Student: How does a binder grip a site that mixes exposed hydrophobic side chains, glycine-rich loops and several arginines? The target is a bacterial DUF1697 domain-containing protein: MRWVVFLRAVNVGGANRCQPALIAKQLAKFGVVNIGAVGTFVVREDVSESALRTAIAKKLSFKCEIMICPARDIIKLASKDPFSRQPSGTDITRFVSVLHKRLRTLPSLPLSLPSNDDWLLKIIAIQGRFVLGLYRRQMKAITYLGKVEKIFGVAATTRNWNTIQKIVQILSKT

The starting design is a 65-residue minibinder with three helices: NKKELERIYKKKLKKIVEENFKTKDPEKKARLRKKFSKTVMDFRKKQKSKYMEKIIKLYKVALNL

Backbone model:
Amino acid sequence: MRWVVFLRAVNVGGANRCQPALIAKQLAKFGVVNIGAVGTFVVREDVSESALRTAIAKKLSFKCEIMICPARDIIKLASKDPFSRQPSGTDITRFVSVLHKRLRTLPSLPLSLPSNDDWLLKIIAIQGRFVLGLYRRQMKAITYLGKVEKIFGVAATTRNWNTIQKIVQILSKT
Amino acid sequence: NKKELERIYKKKLKKIVEENFKTKDPEKKARLRKKFSKTVMDFRKKQKSKYMEKIIKLYKVALNL
């Protein structure tokens, strides 16, 4: 089975720094491709989740949440075209927040921040462990991205939707 | 003063993200991402800060880093 890995809260303090590109090189036997600078890995070779988690944890000098998702779940998420009925434009960025675990209670959606017609961040869907939303390209909207964990009470890490598109592209070229 | 250094570097990083939001030129966006990374390295040489690491992570998302 192939996987996608999202690291949470890396590089807290100087002693707990992570070099995602180096970790991907050290895990080349699993066909690991690093995306970006915040710990996103596509794992292209067949490996068990437990073996993958152990191998990644050994490369980290500190504890962090290692969010491992089946590659098929990411492909399915993208194939559903989850933003097709949402506003678009150059001032809007699509995002996904990956939760450590599924929510026990789903909130009412959509959830707008602020809660009016002039929203800066809007959560439109929750699919399993994935919180989907939009944010406007304004600095105040970025502060709302930092509130996702508090809103849902679950550890989370956020990526722009274009990262998901890159993941799917890498997985389609195997 | 640790809080003053955080304030100075947060302003520098914020300005880079704001410039990135205003331009459509991919080469300028790439230069801004490099400038961001250098500014982050400069801060980290001077100070360890859990607060700034949270800010840096959010701004990396905004910059597609």

Tutor: We can compare variants, each against the best design so far, the incumbent. All structures and changes in binding here are computed, not measured.

Student: Binder Lys14, in helix 1, rests against target Met139. What does Lys14Glu do to predicted engagement?

Tutor: It probably strengthens it, and this variant becomes the incumbent. Glu14 still meets Met139, though binder Phe21 loses that contact. Trimming the lysine-rich binder's positive charge may suit an arginine-rich site.

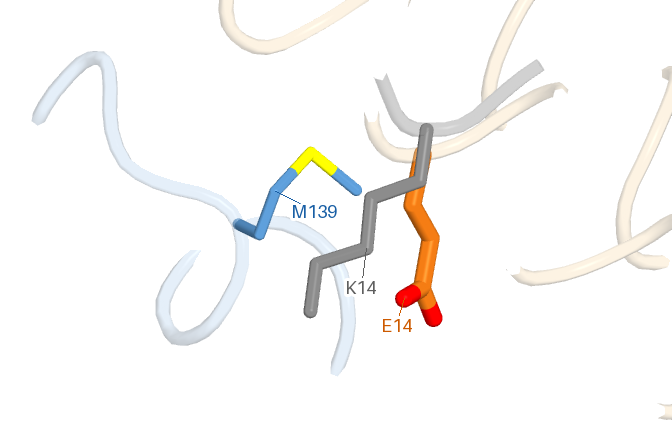
Lys14Glu beside target Met139, with the old side chain gray, the new one orange and target residues blue. These views use one predicted model apiece and draw its polar contacts as dashes; the text counts only contacts that most of the models share.

Student: Binder Leu58, in helix 3, touches target Gly146. Any penalty from Leu58Val?

Tutor: Yes, a predicted penalty, so leucine stays. Valine meets target Ile142 and Leu145 instead, and may be too short to fill the same space.

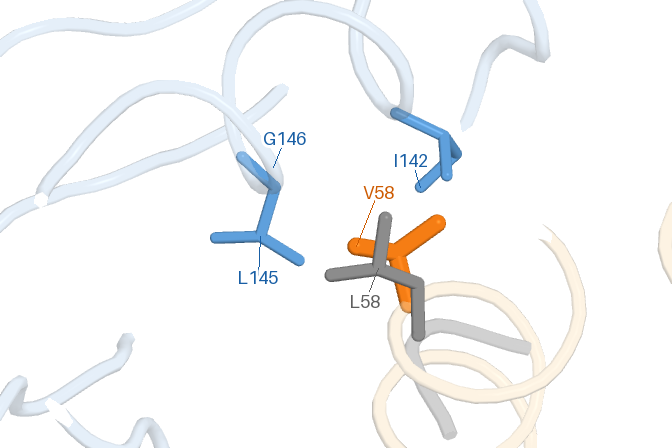
Leu58Val with target Ile142, Leu145 and Gly146.

Student: Binder Val61 sits against target Thr158 and makes a backbone hydrogen bond to target Asn160. Would Val61Trp be expected to bind less well than the incumbent?

Tutor: Yes, much weaker binding is predicted. No reliable bound arrangement emerges, perhaps because the indole is too bulky to fit against this strand.

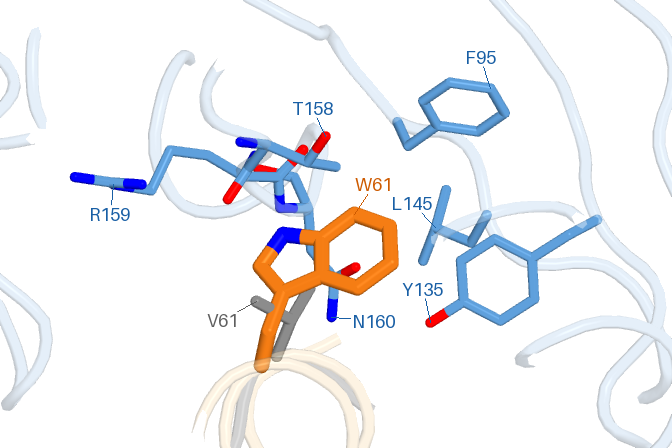
Val61Trp overlaid on the incumbent's pose, near target Thr158, Arg159 and Asn160.

Student: Binder Phe21, in helix 1, lies against target Arg137, Gln138 and Ile142. Explain what Phe21Glu does.

Tutor: It severely impairs predicted binding, leaving the binder's placement uncertain. A carboxylate is presumably a poor substitute for the ring's nonpolar surface, even beside an arginine.

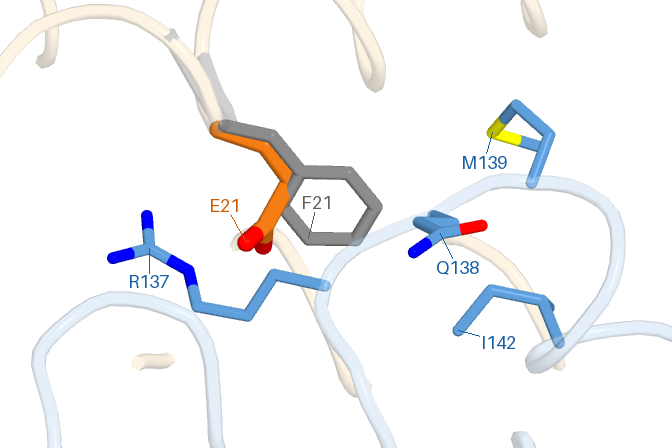
Phe21Glu overlaid on the incumbent's pose, near target Arg137, Gln138 and Ile142.

Student: Phe21Asn removes that same ring, and comes with Lys29Arg in helix 2, where the lysine sits near the like charge of target Arg137. Should I worry?

Tutor: Yes, binding is predicted to worsen greatly, with no dependable complex. Losing the ring is a plausible cause, but this variant cannot separate the edits.

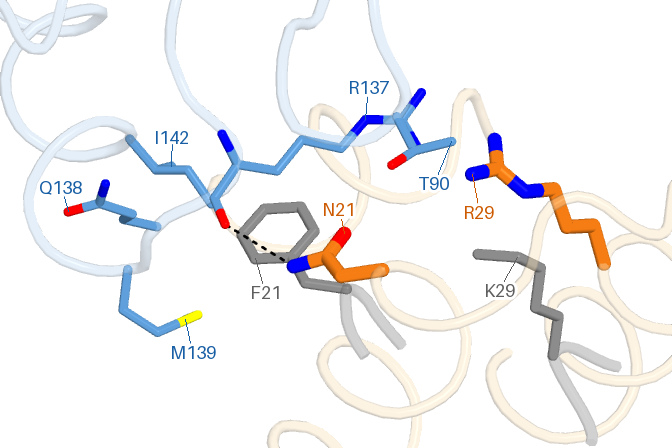
Phe21Asn and Lys29Arg with target Arg137, Gln138 and Ile142.

Student: Binder Lys57, in helix 3, hydrogen-bonds to the target's Leu7 backbone and Thr157, touches its Ala9 and lies near its Arg159. Is Lys57Arg deleterious?

Tutor: No, it is predicted to be advantageous and joins the incumbent. Arginine keeps those contacts and adds packing and a hydrogen bond to the backbone of target Val38. Its extra donors probably help it bridge the site.

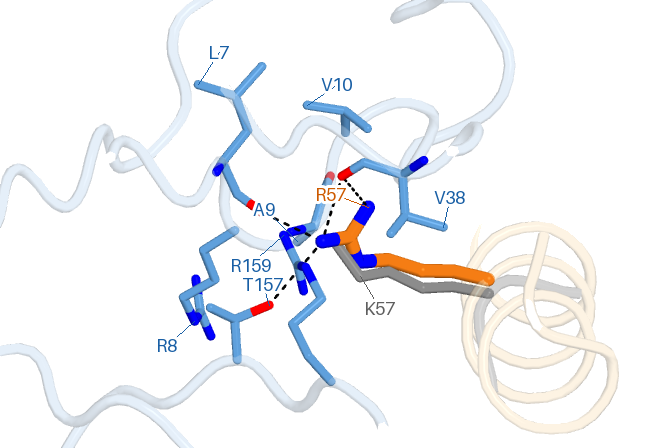
Lys57Arg with target Leu7, Ala9, Val38 and Thr157.

Student: Binder loop residues Lys48 and Leu65 only graze the target, the first at Gly14, the second at Gly36, Ala37 and Val38. Predict engagement for Lys48Arg with Leu65Phe.

Tutor: Probably far weaker. The binder shifts, Arg48 finds no lasting partner, and Phe65 reaches target Phe95, Tyr135 and Asn160. Binder Arg57 loses both bonds to target backbone, which may outweigh the new packing. Neither edit can be blamed alone.

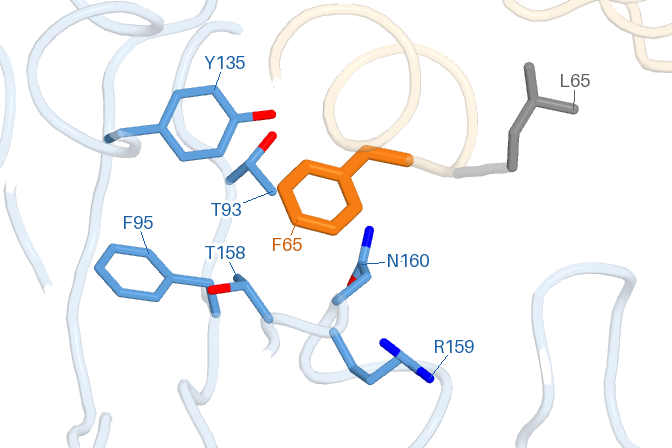
An overlay of Leu65Phe near target Phe95, Tyr135 and Asn160.

Student: Any penalty from Leu65Tyr alone, at that lightly engaged end of the binder?

Tutor: Yes, a large predicted one. Tyrosine holds no stable contact, the binder moves, and its Arg57 again loses the bonds to target Leu7 and Val38. Both aromatic variants suggest that a terminal ring disturbs the seating.

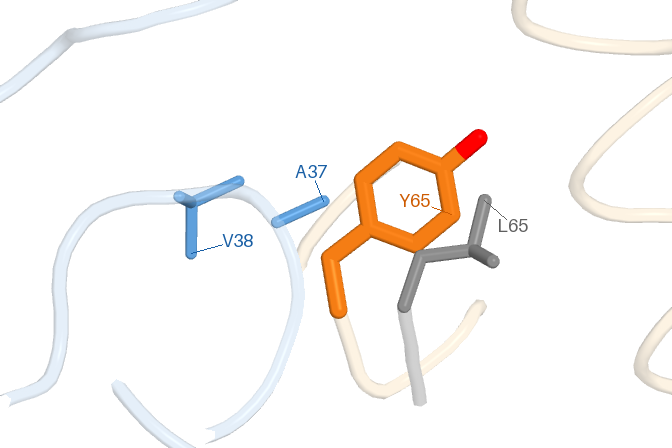
Leu65Tyr with target Ala37 and Val38.

Student: Binder Glu53, in helix 3, touches target Asn11 and Val12. Would Glu53Thr be expected to bind less well?

Tutor: No, comparable binding is expected, and the incumbent stays. Threonine keeps the Val12 contact, which binder Ile56 and Arg57 now share, possibly offsetting Arg57's lost bonds to target backbone.

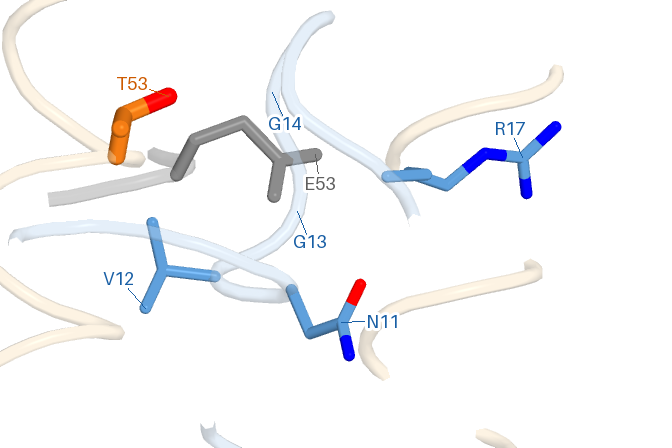
Glu53Thr with target Asn11, Val12 and Arg17.

Student: Neighbouring binder Lys54 has no persistent target contact. Explain what Lys54Asn does.

Tutor: It impairs modelled binding. Asparagine has no partner either, so direct contacts don't explain this. Binder Arg57 loses its bond to target Leu7, and asparagine's low helix propensity might be involved.

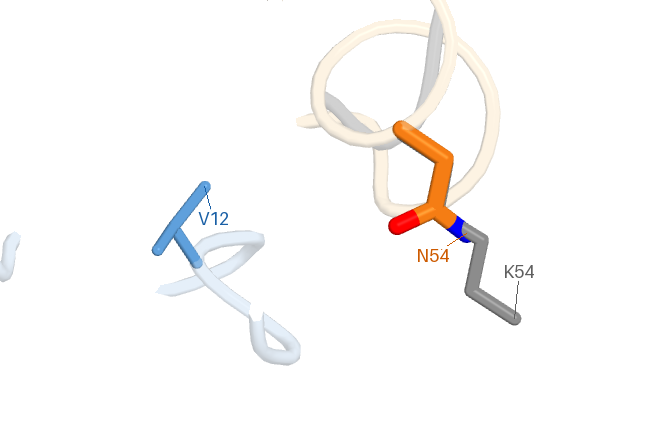
Lys54Asn with target Val12.

Student: Should I worry about Val61Gln, where the binder's valine meets target Thr158, Arg159 and Asn160?

Tutor: Yes, binding is predicted to worsen. Glutamine only brushes Thr158, the binder shifts, and its Arg57 loses bonds to target backbone. Taken with tryptophan, this suggests a spot suited to a compact nonpolar residue.

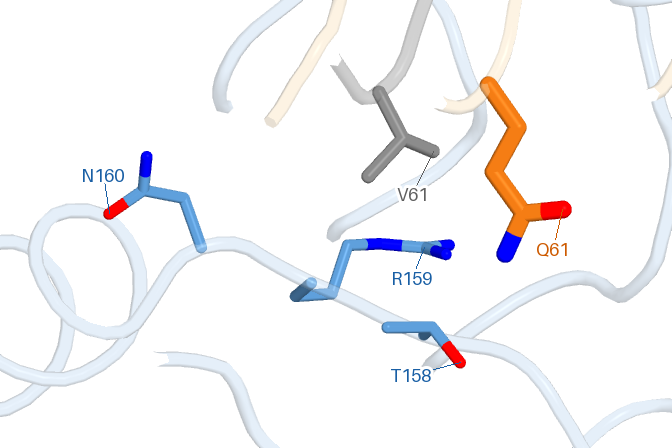
Val61Gln with target Thr158, Arg159 and Asn160.

Student: Back to binder Lys48, which skims target Gly14. Is Lys48Asp deleterious?

Tutor: No, it is computed to be advantageous and is carried forward. Aspartate nestles against target Gly13 and hydrogen-bonds to the Gly14 backbone. A short carboxylate probably suits the accessible amides of a glycine loop.

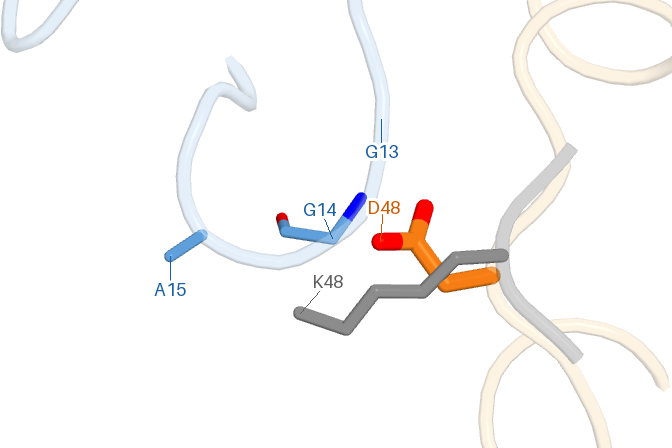
Lys48Asp with target Gly13, Gly14 and Ala15.

Student: Binder Glu14 touches target Met139, while binder Arg57 engages target Leu7, Ala9 and Val38. Predict engagement for Glu14Leu with Arg57Gln.

Tutor: Probably weaker. Yet Leu14 still touches Met139, and Gln57 hydrogen-bonds to target Thr157 and the backbones of Leu7, Ala9 and Val38. The contacts don't explain the loss. Giving up the negative charge at 14 may matter, but that edit isn't isolated.

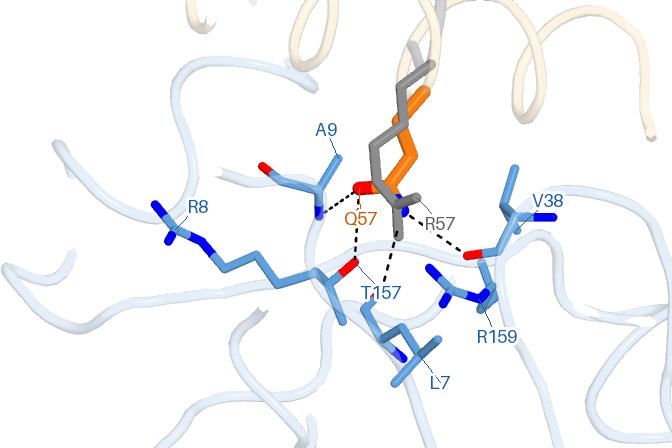
Arg57Gln with target Leu7, Ala9, Val38 and Thr157.

Student: Binder Lys50 brushes target Asn11 and Val12, and binder Arg57 makes its bonds close to positive target Arg159. Any penalty from Lys50Val with Arg57Glu?

Tutor: None; the prediction is a bonus, and both enter the incumbent. Val50 settles against Val12. Glu57 touches target Val38 and hydrogen-bonds to target Thr157 and the Ala9 backbone. Binder Lys60 and Asn64 gain bonds to target Ala37 and Asn162, respectively. Better packing and less repulsion could both contribute.

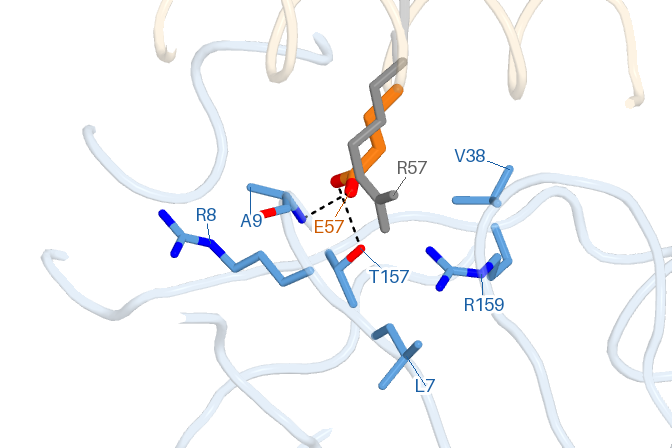
Arg57Glu with target Ala9, Val38, Thr157 and Arg159.

Student: Phe21Gln replaces the binder's ring against target Arg137, Gln138 and Ile142. Would this variant be expected to bind less well?

Tutor: Yes, weaker binding is predicted. Glutamine keeps the first two contacts but loses Ile142, suggesting that this hydrophobic contact matters.

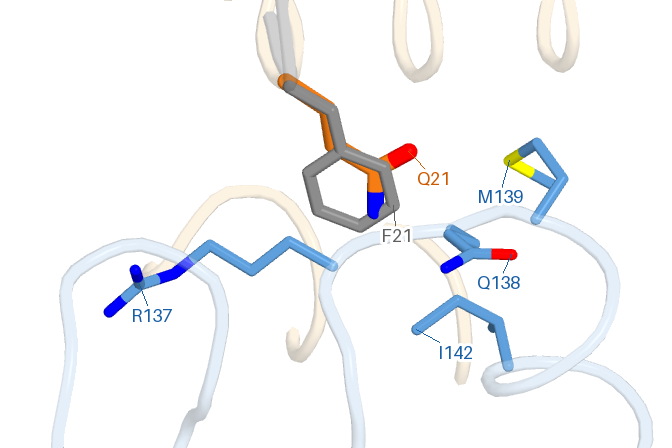
Phe21Gln with target Arg137, Gln138 and Ile142.

Student: Binder loop residue Gln47 just reaches target Arg17. Explain what Gln47Lys does.

Tutor: It leaves predicted binding about unchanged, so glutamine stays. Lysine makes no sustained contact, and there is probably little here to lose.

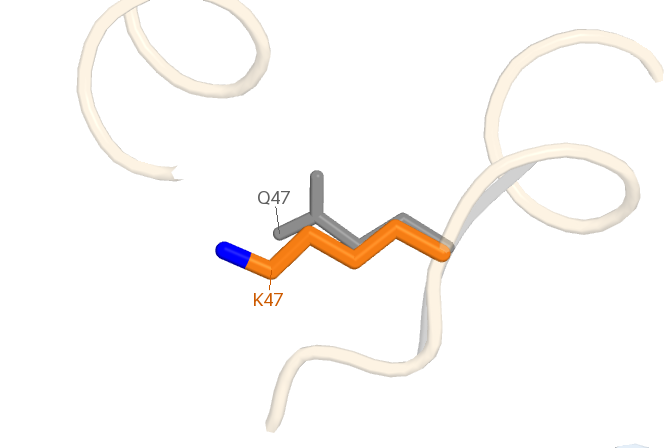
Gln47Lys, with no target residue close enough to draw.

Student: Phe21Arg puts a positive side chain where the ring meets target Arg137, Gln138 and Ile142. Should that worry me?

Tutor: Yes, binding is predicted to worsen sharply, with no trustworthy placement. Lost hydrophobic packing and repulsion from Arg137 are both plausible reasons.

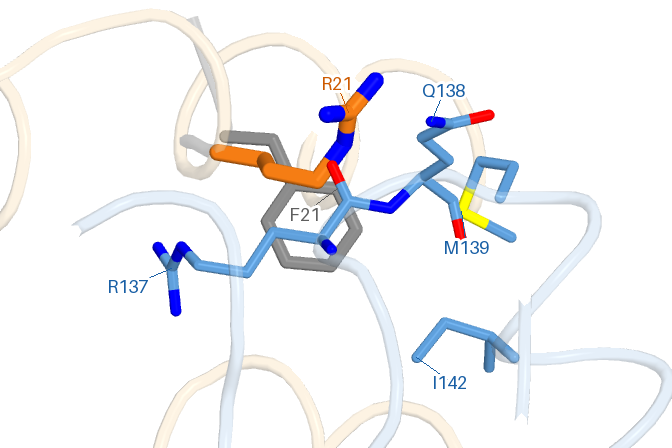
Phe21Arg overlaid on the incumbent's pose, near target Arg137, Gln138 and Ile142.

Student: Asn64, in the binder's tail, hydrogen-bonds to target Asn160 and Asn162. Is Asn64Met deleterious?

Tutor: Yes, strongly so in the prediction. Methionine lies against target Val38 instead, the binder shifts, and its Asp48 lets go of the target's glycine loop. The amide's bonds probably help hold the binder in register.

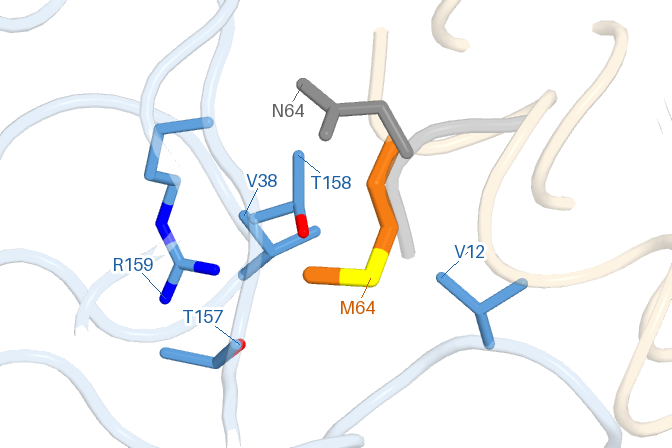
An overlay of Asn64Met near target Val38, Thr158 and Arg159.

Student: Binder Glu57 bonds to target Ala9 and Thr157 and touches target Val38. Predict the consequence of Glu57Gly.

Tutor: Probably weaker engagement, so glutamate stays. Glycine retains none of those contacts and may also loosen helix 3.

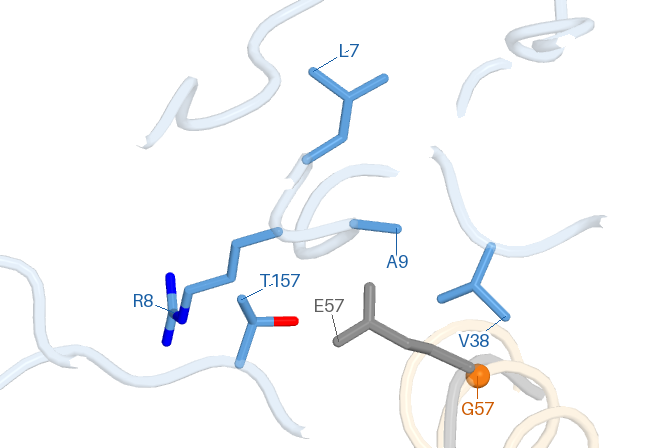
Glu57Gly with target Ala9, Val38 and Thr157.

Student: Which design comes out best overall?

Tutor: The one carrying Lys14Glu, Lys48Asp, Lys50Val and Lys57Glu, predicted to bind far better than the start: NKKELERIYKKKLEKIVEENFKTKDPEKKARLRKKFSKTVMDFRKKQDSVYMEKIIELYKVALNL

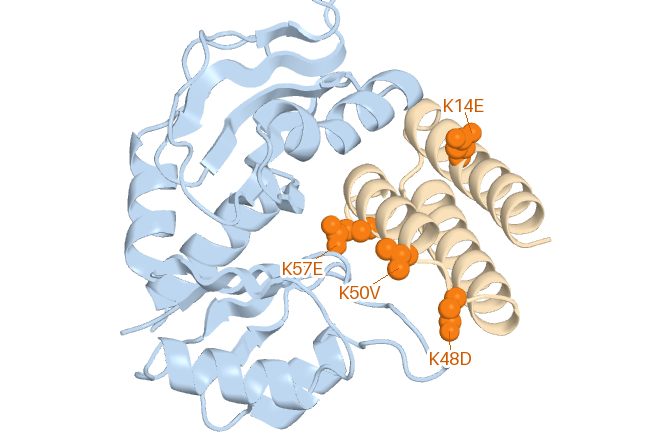
The final complex, with the target pale blue, the binder pale orange and side chains that differ from the start as orange spheres.

Student: So what does this target want from a binder?

Tutor: The predictions favor hydrophobic packing of the proper size: Phe21 against target Ile142, Leu58 along the same target helix, and compact Val61 against target Thr158 and Arg159.

Around these, they favor polar partners: Asn64 for target Asn160 and Asn162, Asp48 for the glycine loop, and a hydrogen-bonding side chain at 57. Arginine improves on lysine there, while glutamate's gain comes only in company with Val50. Less positive charge also seems helpful, as with Glu14, and in the final model binder Asp48 and Glu53 form salt bridges with target Arg17.

They disfavor polar or charged replacements at binder position 21, valine at 58, tryptophan or glutamine at 61, methionine at 64 and, apparently, aromatic rings at 65. Poor helix formers in helix 3 also look costly, even at a position with no lasting target contact.